# An antibody Fv against cyanobacterial thioredoxin

The target is thioredoxin from an unclassified member of the Cyanobacteriota.

Target sequence: MSQVIHVDESNFPSVVVESDIPVVLDFYAPWCGPCRRLAPELDKLAVEFAGSVKIVKVNVDENSKLADAYQVRGLPTILFMKDGEVVDQHAGLLSLAQLRSYVLRLQ

Starting Fv, with VH and VL each numbered sequentially: VH: QVQLVQSGSEVKKPGASVTVSCKASGYTFTDVLSHWVRQAPGQGLEWIGWIIISIGLTNYGQKFEDRVSMTRETSISTAYMELRSLRSDDTAVYYCLTTGFSSGKLFAYWGQGTLVTVSS VL: DIQMTQSPSTLSASVGDRVTITCRASQTVYNYLAWYQQKPGKAPNILIYKASNLYNGVPARFSGGGSGTEFTLTISGLQPDDFATYYCQQLYIAPFTFGQGTKVEIK

Computed backbone of the complex, before any changes:
């Protein structure tokens, strides 16, 4: 069972904006090849940082207003968030090592 | 000291619109979620919708979706709720509720409330 | 919509009593549950967030418990200032519905 959390507009405020721990937010689509390659790395990250970081995914096909509001231009787009604020972001695939580096800077 | 100050009470006729404002001070306005909640006389609390202040994204309860608009003006730290096509059962006290996190801890503040009375 | 049901609707108690208010959700809201206190003619005040976290400045006699679909607010050693109406609210999925309220009255 993946510890990665799937959100839409209805639970985005509580899960992401008002999170009491940092959030890694992945904007993806099921048809996106690099997004599918990223998914297992996010699963590993979620286990590794359980309790200290939330790993969250938003399907852009179902949440276009949310993707637009964060100015998502390509997939995957990964936002690194703390206290409801975007601290860092990356467009495109990241390795687990790169993901760890971003997460540690959130702490 | 954190304050949310709402606009004054309003008396409206059915079919009119009302806009309630909620001015914030004492915190960073752009890092917050603003909710609107109402309470009819002698009744419980009813959630209307939210706005994410930083990005302007809104979500409304289905009951209100066709009649409500929530906006903000960050330069004056003010959130707004407009309710259109007013009916007598919209008579209520309308509250803004602002929530956010700072250093991992929640802050949650309510405005003082704005009575909107809808009568012919 | 997630229905929130509080019990009891009204509770008579004396200063010094231990009182417990129950809130039941129609489906899981995990720990996304807040408790509020409201006095006549006043805006509500938050007491508890994320089911069990005491809001800063709220007296330690207030405590929250539960998760999933069953939640409690407990006041240990009721004080004169505690005679009020109490509401739970789920904050998991919009619409962020409230319970119908519990009025705590002096016996």
């Amino acid at each position: 069972m993946s510890q990665v959390i799937h959100v839409d507009e209805s639970n985005f405020p509580s899960v992401v904006v008002e999170s009491d721990i940092p959030v890694v937010l992945d904007f993806y689509a099921p048809w996106c090849g690099p997004c599918r390659r990223l998914a297992p790395e996010l699963d590993k990250l979620a286990v590794e940082f359980a309790g200290s970081v939330k790993i969250v995914k938003v399907n852009v096909d179902e949440n276009s207003k949310l993707a637009d509001a964060y100015q998502v231009r390509g997939l995957p787009t990964i936002l690194f968030m703390k206290d409801g604020e975007v601290v860092d972001q990356h467009a495109g695939l990241l390795s687990l090592a790169q993901l760890r580096s971003y997460v540690l800077r959130l702490q | 000291q954190v304050q949310l100050v709402q606009s004054g009470s309003e008396v409206k006729k059915p079919g009119a619109s009302v806009t309630v404002s909620c001015k914030a001070s004492g915190y960073t306005f752009t890092d917050v979620l603003s909710h609107w909640v109402r309470q009819a006389p002698g009744q419980g609390l009813e959630w209307i919708g939210w706005i994410i202040i930083s990005i302007g994204l809104t979500n409304y309860g289905q009951k209100f979706e066709d009649r409500v608009s929530m906006t903000r003006e960050t330069s004056i730290s003010t959130a707004y709720m407009e309710l259109r096509s007013l009916r007598s059962d919209d008579t209520a006290v309308y509250y803004c509720l602002t929530t956010g996190f700072s250093s991992g801890k929640l802050f949650a503040y309510w405005g003082q409330g704005t009575l909107v009375t809808v009568s012919s | 919509d997630i229905q929130m049901t509080q019990s009891p609707s009204t509770l008579s108690a004396s200063v010094g009593d231990r009182v417990t208010i129950t809130c039941r959700a129609s489906q899981t809201v995990y720990n996304y549950l807040a408790w509020y206190q409201q006095k006549p003619g006043k805006a509500p005040n938050i007491l508890i967030y994320k089911a069990s976290n005491l809001y800063n400045g709220v007296p330690a006699r207030f405590s929250g418990g539960g998760s999933g679909t069953e939640f409690t607010l407990t006041i240990s050693g009721l004080q004169p200032d505690d005679f009020a109406t109490y509401y739970c609210q789920q904050l998991y999925i919009a619409p962020f519905t409230f319970g119908q309220g519990t009025k705590v009255e002096i016996k």

Every structure and binding outcome described here is a computed prediction, and none has been measured.

## CDR-H1, CDR-H3 and the light chain edge

The first step, VH V32->G, leaves predicted binding about where it was, so the starting design remains the incumbent, the best design so far. Neither valine nor glycine at this CDR-H1 position keeps a lasting contact with the target. Nearby, target A69 exchanges VH I55 for VH L57 as its partner, with no apparent gain.

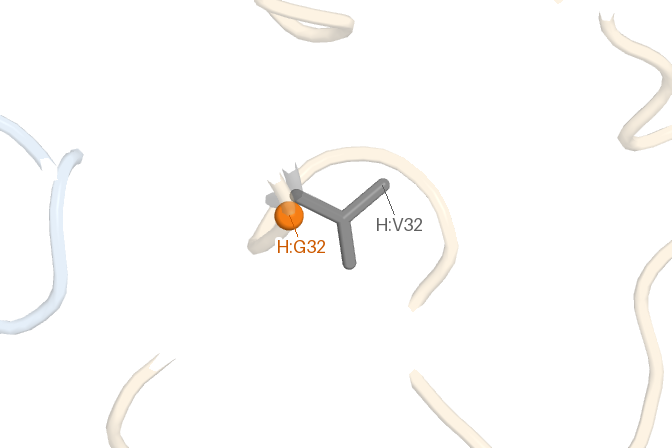
VH V32->G, with no target residue near enough to draw; in the close-ups the old side chain is gray, the new one orange and target residues blue. Here and below, any dashes link polar atoms that lie close in one sampled model; the text goes by what most predictions agree on, which may be fewer bonds.

VH F101->R also draws level in the prediction and is not kept. In CDR-H3, the phenylalanine lies against target E18 and D20. Arginine extends the contact to target S19 and D83 and hydrogen-bonds to the backbone of E18, while the backbones of VH S103 and G104 bond to D83. A positive charge looks natural beside these acids, but the cost of stripping water from charged groups may cancel the benefit.

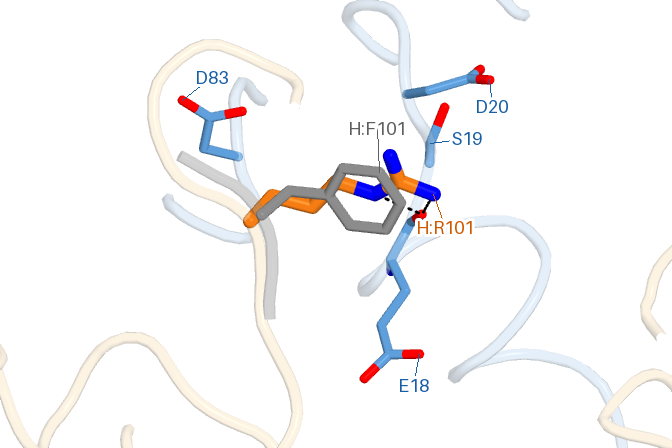
VH F101->R with target E18, S19, D20 and D83.

With VH G104->S / VL Y92->D, the design is a poorer predicted binder, and the incumbent stays. Before the swaps, VH G104 skims target D20 and D83, and the backbone of VL Y92 hydrogen-bonds to target S14. Afterwards the complex cannot be modelled reliably, so the new contacts are unknown. Lost glycine flexibility or an added acid near an acidic surface could be responsible, but the pair cannot be separated.

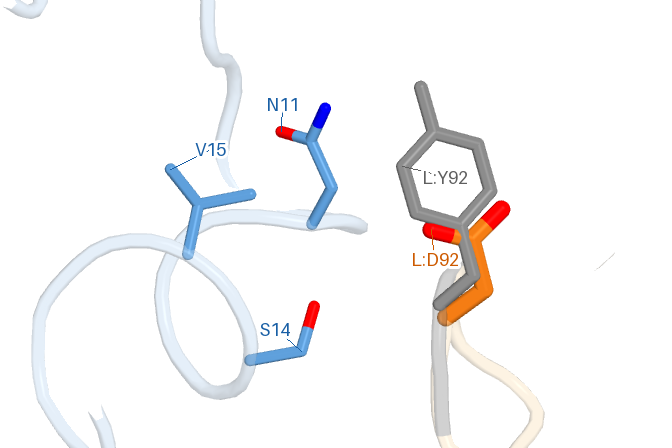
VL Y92->D with target N11, S14 and V15.

VL I93->G makes no real difference to the prediction and is set aside. The CDR-L3 isoleucine only grazes target loop residues S10 and N11, and glycine retains a faint touch on S10. VH D31 also comes into contact with target E85. Since the whole side chain can go at no evident cost, it probably contributes little.

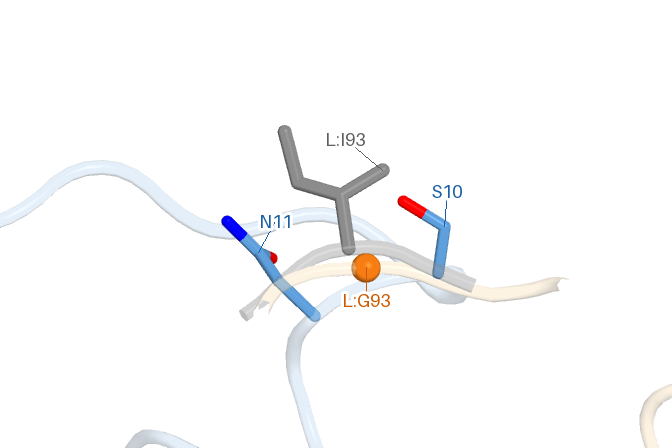
VL I93->G with target S10 and N11.

## The heavy chain face and the CDR-L3 rim

Predicted binding holds steady after VH I52->V, leaving the incumbent in place. Isoleucine in CDR-H2 rests against F12 and V17 of a target helix. The shorter valine keeps V17 but no longer reaches F12, and VH I55 loses target A69. This hydrophobic patch seems to tolerate a small trim, though it offers no reward for one.

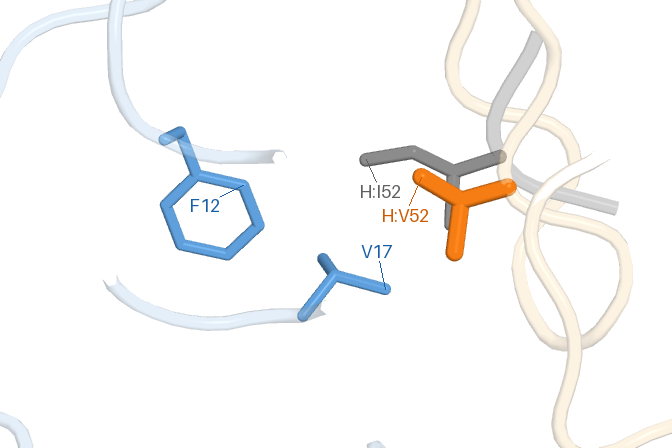
VH I52->V with target F12 and V17.

The modelled interface deteriorates with VH L33->W, which is dropped. Leucine in CDR-H1 fits against P13 and E18 on the same target helix. The tryptophan variant yields no trustworthy arrangement of the complex, so crowding by its large double ring is a plausible explanation but remains a guess.

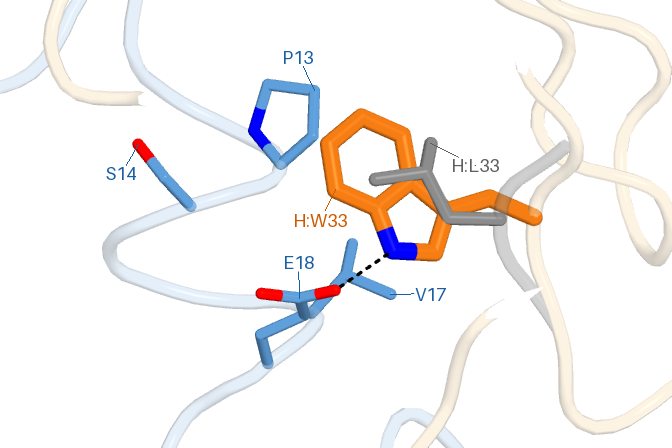
VH L33->W with target P13, S14, V17 and E18.

VL I93->F comes out neither ahead nor behind in the prediction, and isoleucine stays. The ring turns a glancing approach into firm contact with target D8, S10 and N11, while VH I55 slips off target A69. These polar partners probably offer little hydrophobic surface to bury, so touching more of them need not help.

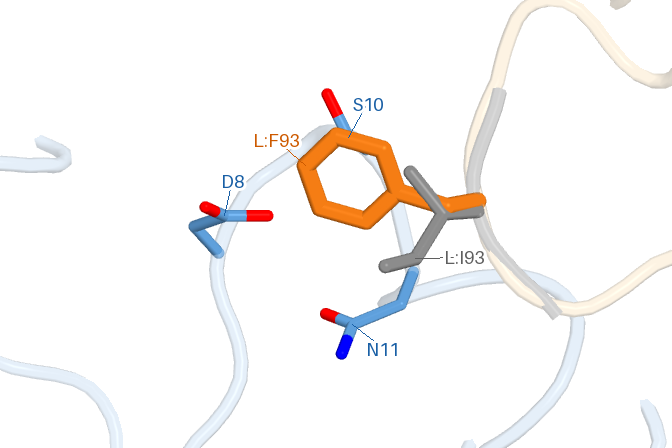
VL I93->F with target D8, S10 and N11.

VH D31->S is predicted to stabilize the complex, and this design becomes the incumbent. The CDR-H1 aspartate places its negative charge close to E85, on a target strand. Serine is small and neutral, and it both touches and hydrogen-bonds to that glutamate. The likely benefit is relief from repulsion between like charges, perhaps helped by the new bond.

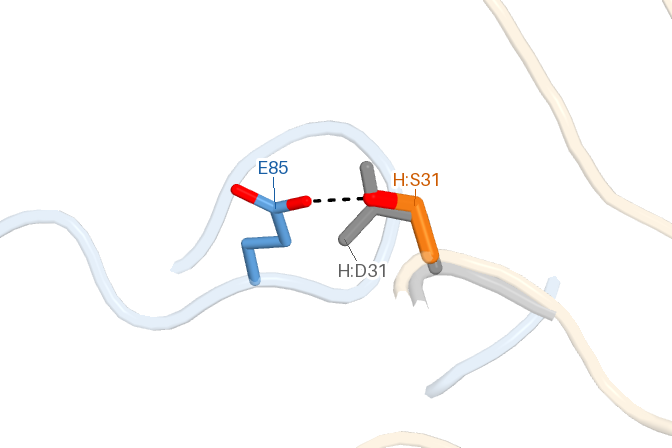
VH D31->S with target E85.

On this background, VL I93->V leaves the modelled interface no better or worse and is not adopted. Valine settles against target N11, which isoleucine only brushes. Glycine, phenylalanine and valine all perform much like the original, suggesting that side-chain size matters little at this rim position.

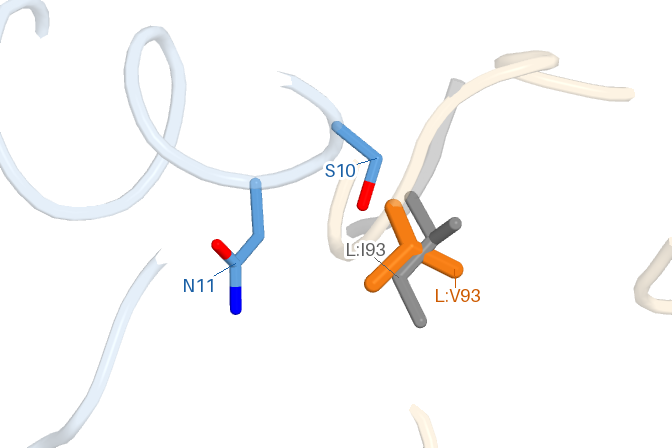
VL I93->V with target S10 and N11.

VH L33->Y falls far behind in the prediction and is discarded. Tyrosine keeps leucine's contacts with target P13 and E18, adds V17 and hydrogen-bonds to E18, while VH S31 loses its bond to target E85. The local contacts look richer and do not explain so large a drop. Taken with the tryptophan result, it suggests that a bulky aromatic here strains the fit against the helix.

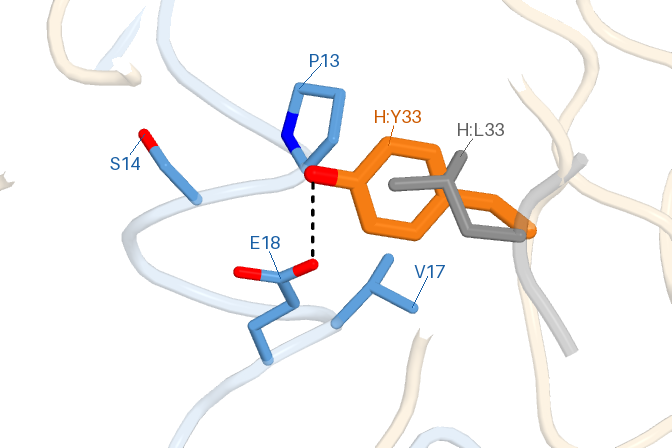
VH L33->Y with target P13, S14, V17 and E18.

## CDR-H3 and CDR-H2

VH G104->P is predicted to destabilize the complex, so glycine is retained. Its light touch on target D20 and D83 disappears, VH F101 loses target E18 and D20, and the bond from VH S31 to target E85 breaks. VH L33 gains target V17, but that does not compensate. Proline restricts the backbone and lacks an amide hydrogen, so it may reshape CDR-H3. Both designs that replace this glycine fare worse, although only this one isolates the position.

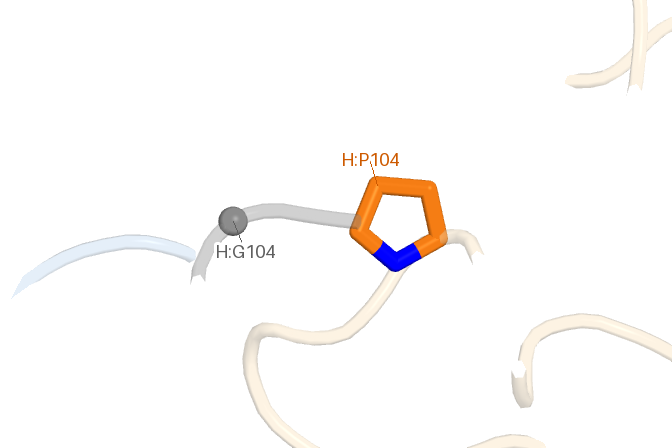
VH G104->P, with the old binder overlaid on the new pose and no target residue near enough to draw.

VH I55->W gives a poorer predicted binder and is not carried forward. Isoleucine in CDR-H2 lies against A69 and Y70 on another target helix, and tryptophan touches the same residues. The contacts alone do not account for the decline. The rigid ring may simply match this surface less well than a compact aliphatic side chain.

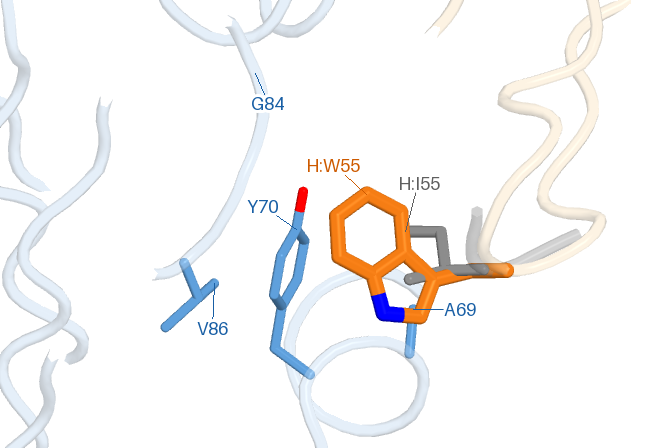
VH I55->W with target A69, Y70, G84 and V86.

The modelled interface improves with VH F101->I, which joins VH S31 in a new incumbent. Isoleucine keeps contact with target E18 and reaches D83 in place of D20. CDR-H1 adjusts too: VH T30 meets target E85, and VH S31 trades its bond to E85 for contact and a hydrogen bond with the backbone of target G84. VH I52 loses target V17. Since arginine brought no gain here, a compact shape may matter more than a complementary charge.

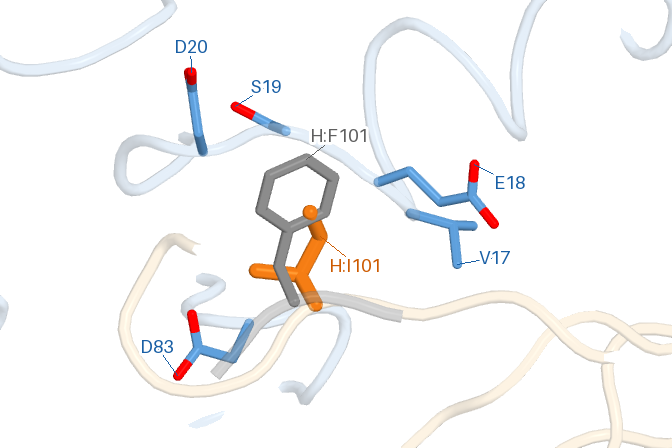
VH F101->I with target V17, E18, S19, D20 and D83.

VH T58->I has no appreciable effect on predicted binding, and the incumbent stands. The CDR-H2 threonine is at the fringe of target K65, and isoleucine makes no lasting contact. VH S31 switches back from target G84 to E85, and VH T30 lets go of E85. These CDR-H1 contacts appear interchangeable, so no particular one looks essential.

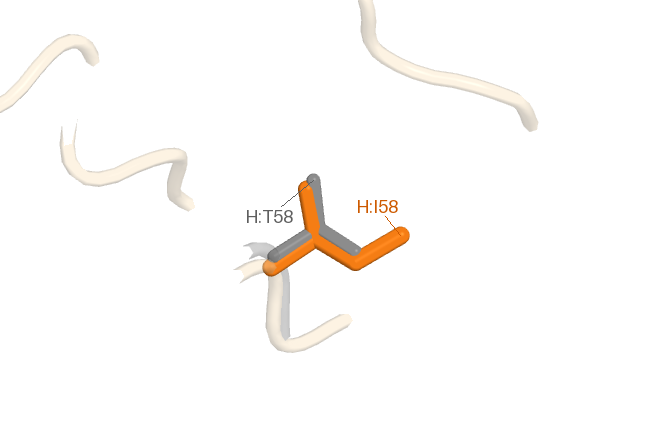
VH T58->I, with no target residue near enough to draw.

The prediction for VH W50->Y is roughly a tie, so tryptophan stays. Either CDR-H2 ring covers target P13, in keeping with the way aromatic faces often stack against proline. Tyrosine adds a hydrogen bond to the backbone of target E9, while VH L33 gains target V17 and VH L57 loses target L66. The shared ring contact may be what counts.

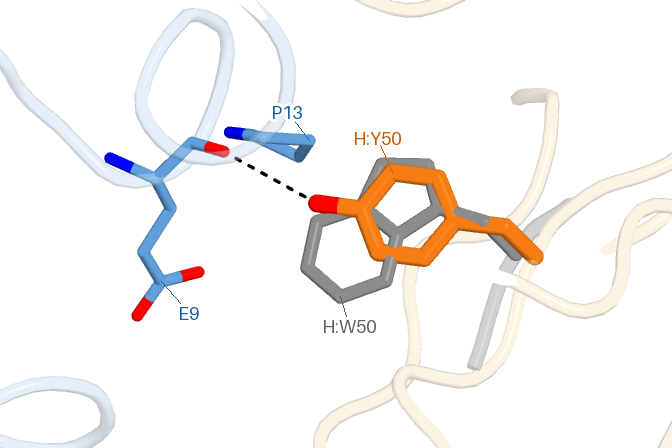
VH W50->Y with target E9 and P13.

## The loops around the target's P13 helix

VH V32->G / VL Y32->H comes out ahead in the prediction, and both swaps enter the incumbent. VH position 32 still has no lasting target contact, while histidine in CDR-L1 sits against target S14 as tyrosine did. VH L33 picks up target V17, and VH T30 and S31 give up their contacts with target E85 and G84, respectively. The glycine swap was neutral by itself, which hints at a role for the smaller histidine ring. That comparison used an earlier background, however, and histidine is never tried alone, so the credit belongs to the pair.

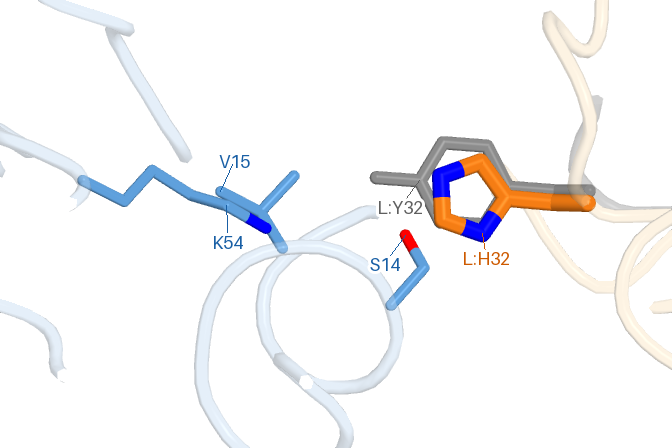
VL Y32->H with target S14, V15 and K54.

The design carrying VH I101->K / VH S102->K is a poorer predicted binder and is left behind. Isoleucine contacts target E18, S19 and D83. Lysine at 101 keeps E18, hydrogen-bonds to the backbone of S19 and forms a salt bridge with D20. Lysine at 102 finds no lasting partner, where serine had grazed target D83. Meanwhile VH L33 loses target V17 and E18, and VH S103 loses its backbone bond to D83. These losses may outweigh the salt bridge, though neither lysine can be blamed individually.

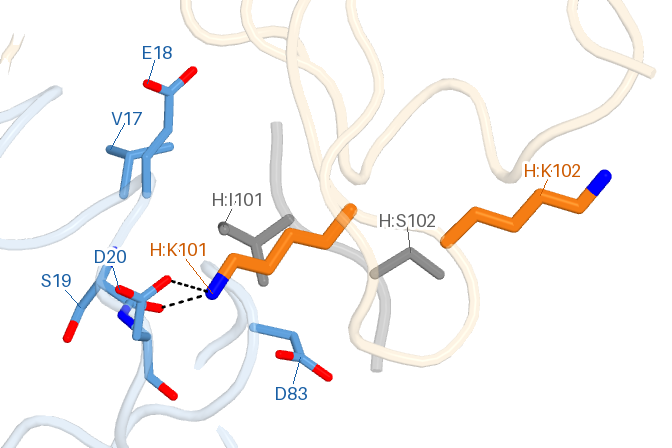
VH I101->K / VH S102->K with target V17, E18, S19, D20 and D83.

VL F96->E yields a better predicted binder and takes over as the incumbent. The CDR-L3 phenylalanine touches target P13, whereas glutamate has no persistent target contact. Elsewhere, VH I52 gains target P13, VH I101 gains D20 and VL I93 gains N11, while VH L57 loses A69. Removing the ring may let the surrounding loops settle more closely, but nothing in the contacts shows why a negative charge would help.

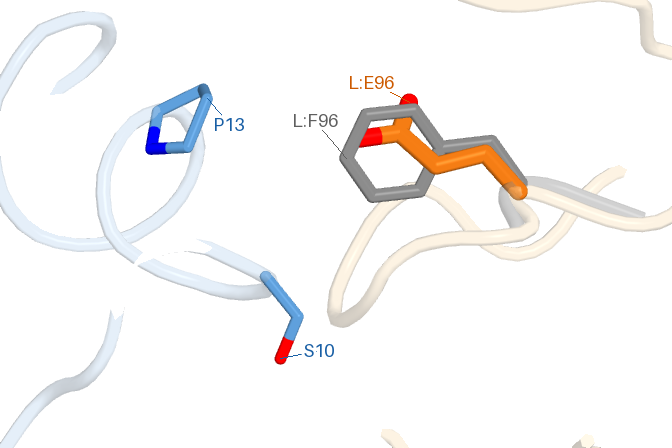
VL F96->E with target S10 and P13.

## The resulting Fv and what the target wants

The best design overall carries VH D31->S / VH V32->G / VH F101->I / VL Y32->H / VL F96->E. It is a far better predicted binder than the start, and its interface is modelled with confidence.

Final Fv: VH: QVQLVQSGSEVKKPGASVTVSCKASGYTFTSGLSHWVRQAPGQGLEWIGWIIISIGLTNYGQKFEDRVSMTRETSISTAYMELRSLRSDDTAVYYCLTTGISSGKLFAYWGQGTLVTVSS VL: DIQMTQSPSTLSASVGDRVTITCRASQTVYNHLAWYQQKPGKAPNILIYKASNLYNGVPARFSGGGSGTEFTLTISGLQPDDFATYYCQQLYIAPETFGQGTKVEIK

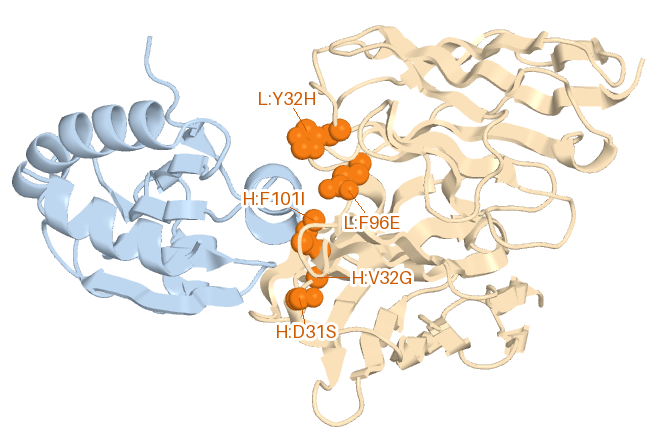
The whole final complex, with the target pale blue, the binder pale orange and side chains that differ from the start as orange spheres.

The predictions favor a snug, mostly aliphatic heavy chain surface against the target's helices. VH L33 covers target P13, V17 and E18, and VH I52 covers F12, P13 and V17, with valine tolerated in its place. VH 50 supplies a ring against P13, either tryptophan or tyrosine. VH I55 meets target A69 and Y70, and VH L57 meets K65 and L66.

Along the acidic stretch of target E18, D20 and D83, the models prefer isoleucine at VH 101 and glycine at VH 104. Polar contacts there come from VH T99 to E18, from the backbones of VH S103 and G104 to D83, and from a salt bridge between VL K50 and D20, although VH T99 and VL K50 are never varied. Near target E85, neutral serine at VH 31 is favored over aspartate, even though it keeps no steady contact in the final model.

On the light chain, VL H32, favored together with VH G32, rests against target S14. VL Y92 hydrogen-bonds to target N11 and, through its backbone, to S14, while VL A94 makes a backbone bond with S10. VL 93 accepts side chains of widely differing size, and VL 96 does better as glutamate than as phenylalanine, apparently indirectly.

The predictions argue against large aromatics at VH 33, tryptophan at VH 55, proline at VH 104, an acid facing target E85, paired lysines at VH 101 and 102, and VH S104 combined with VL D92. On this surface they tend to reward a good fit more than an extra hydrogen bond or salt bridge.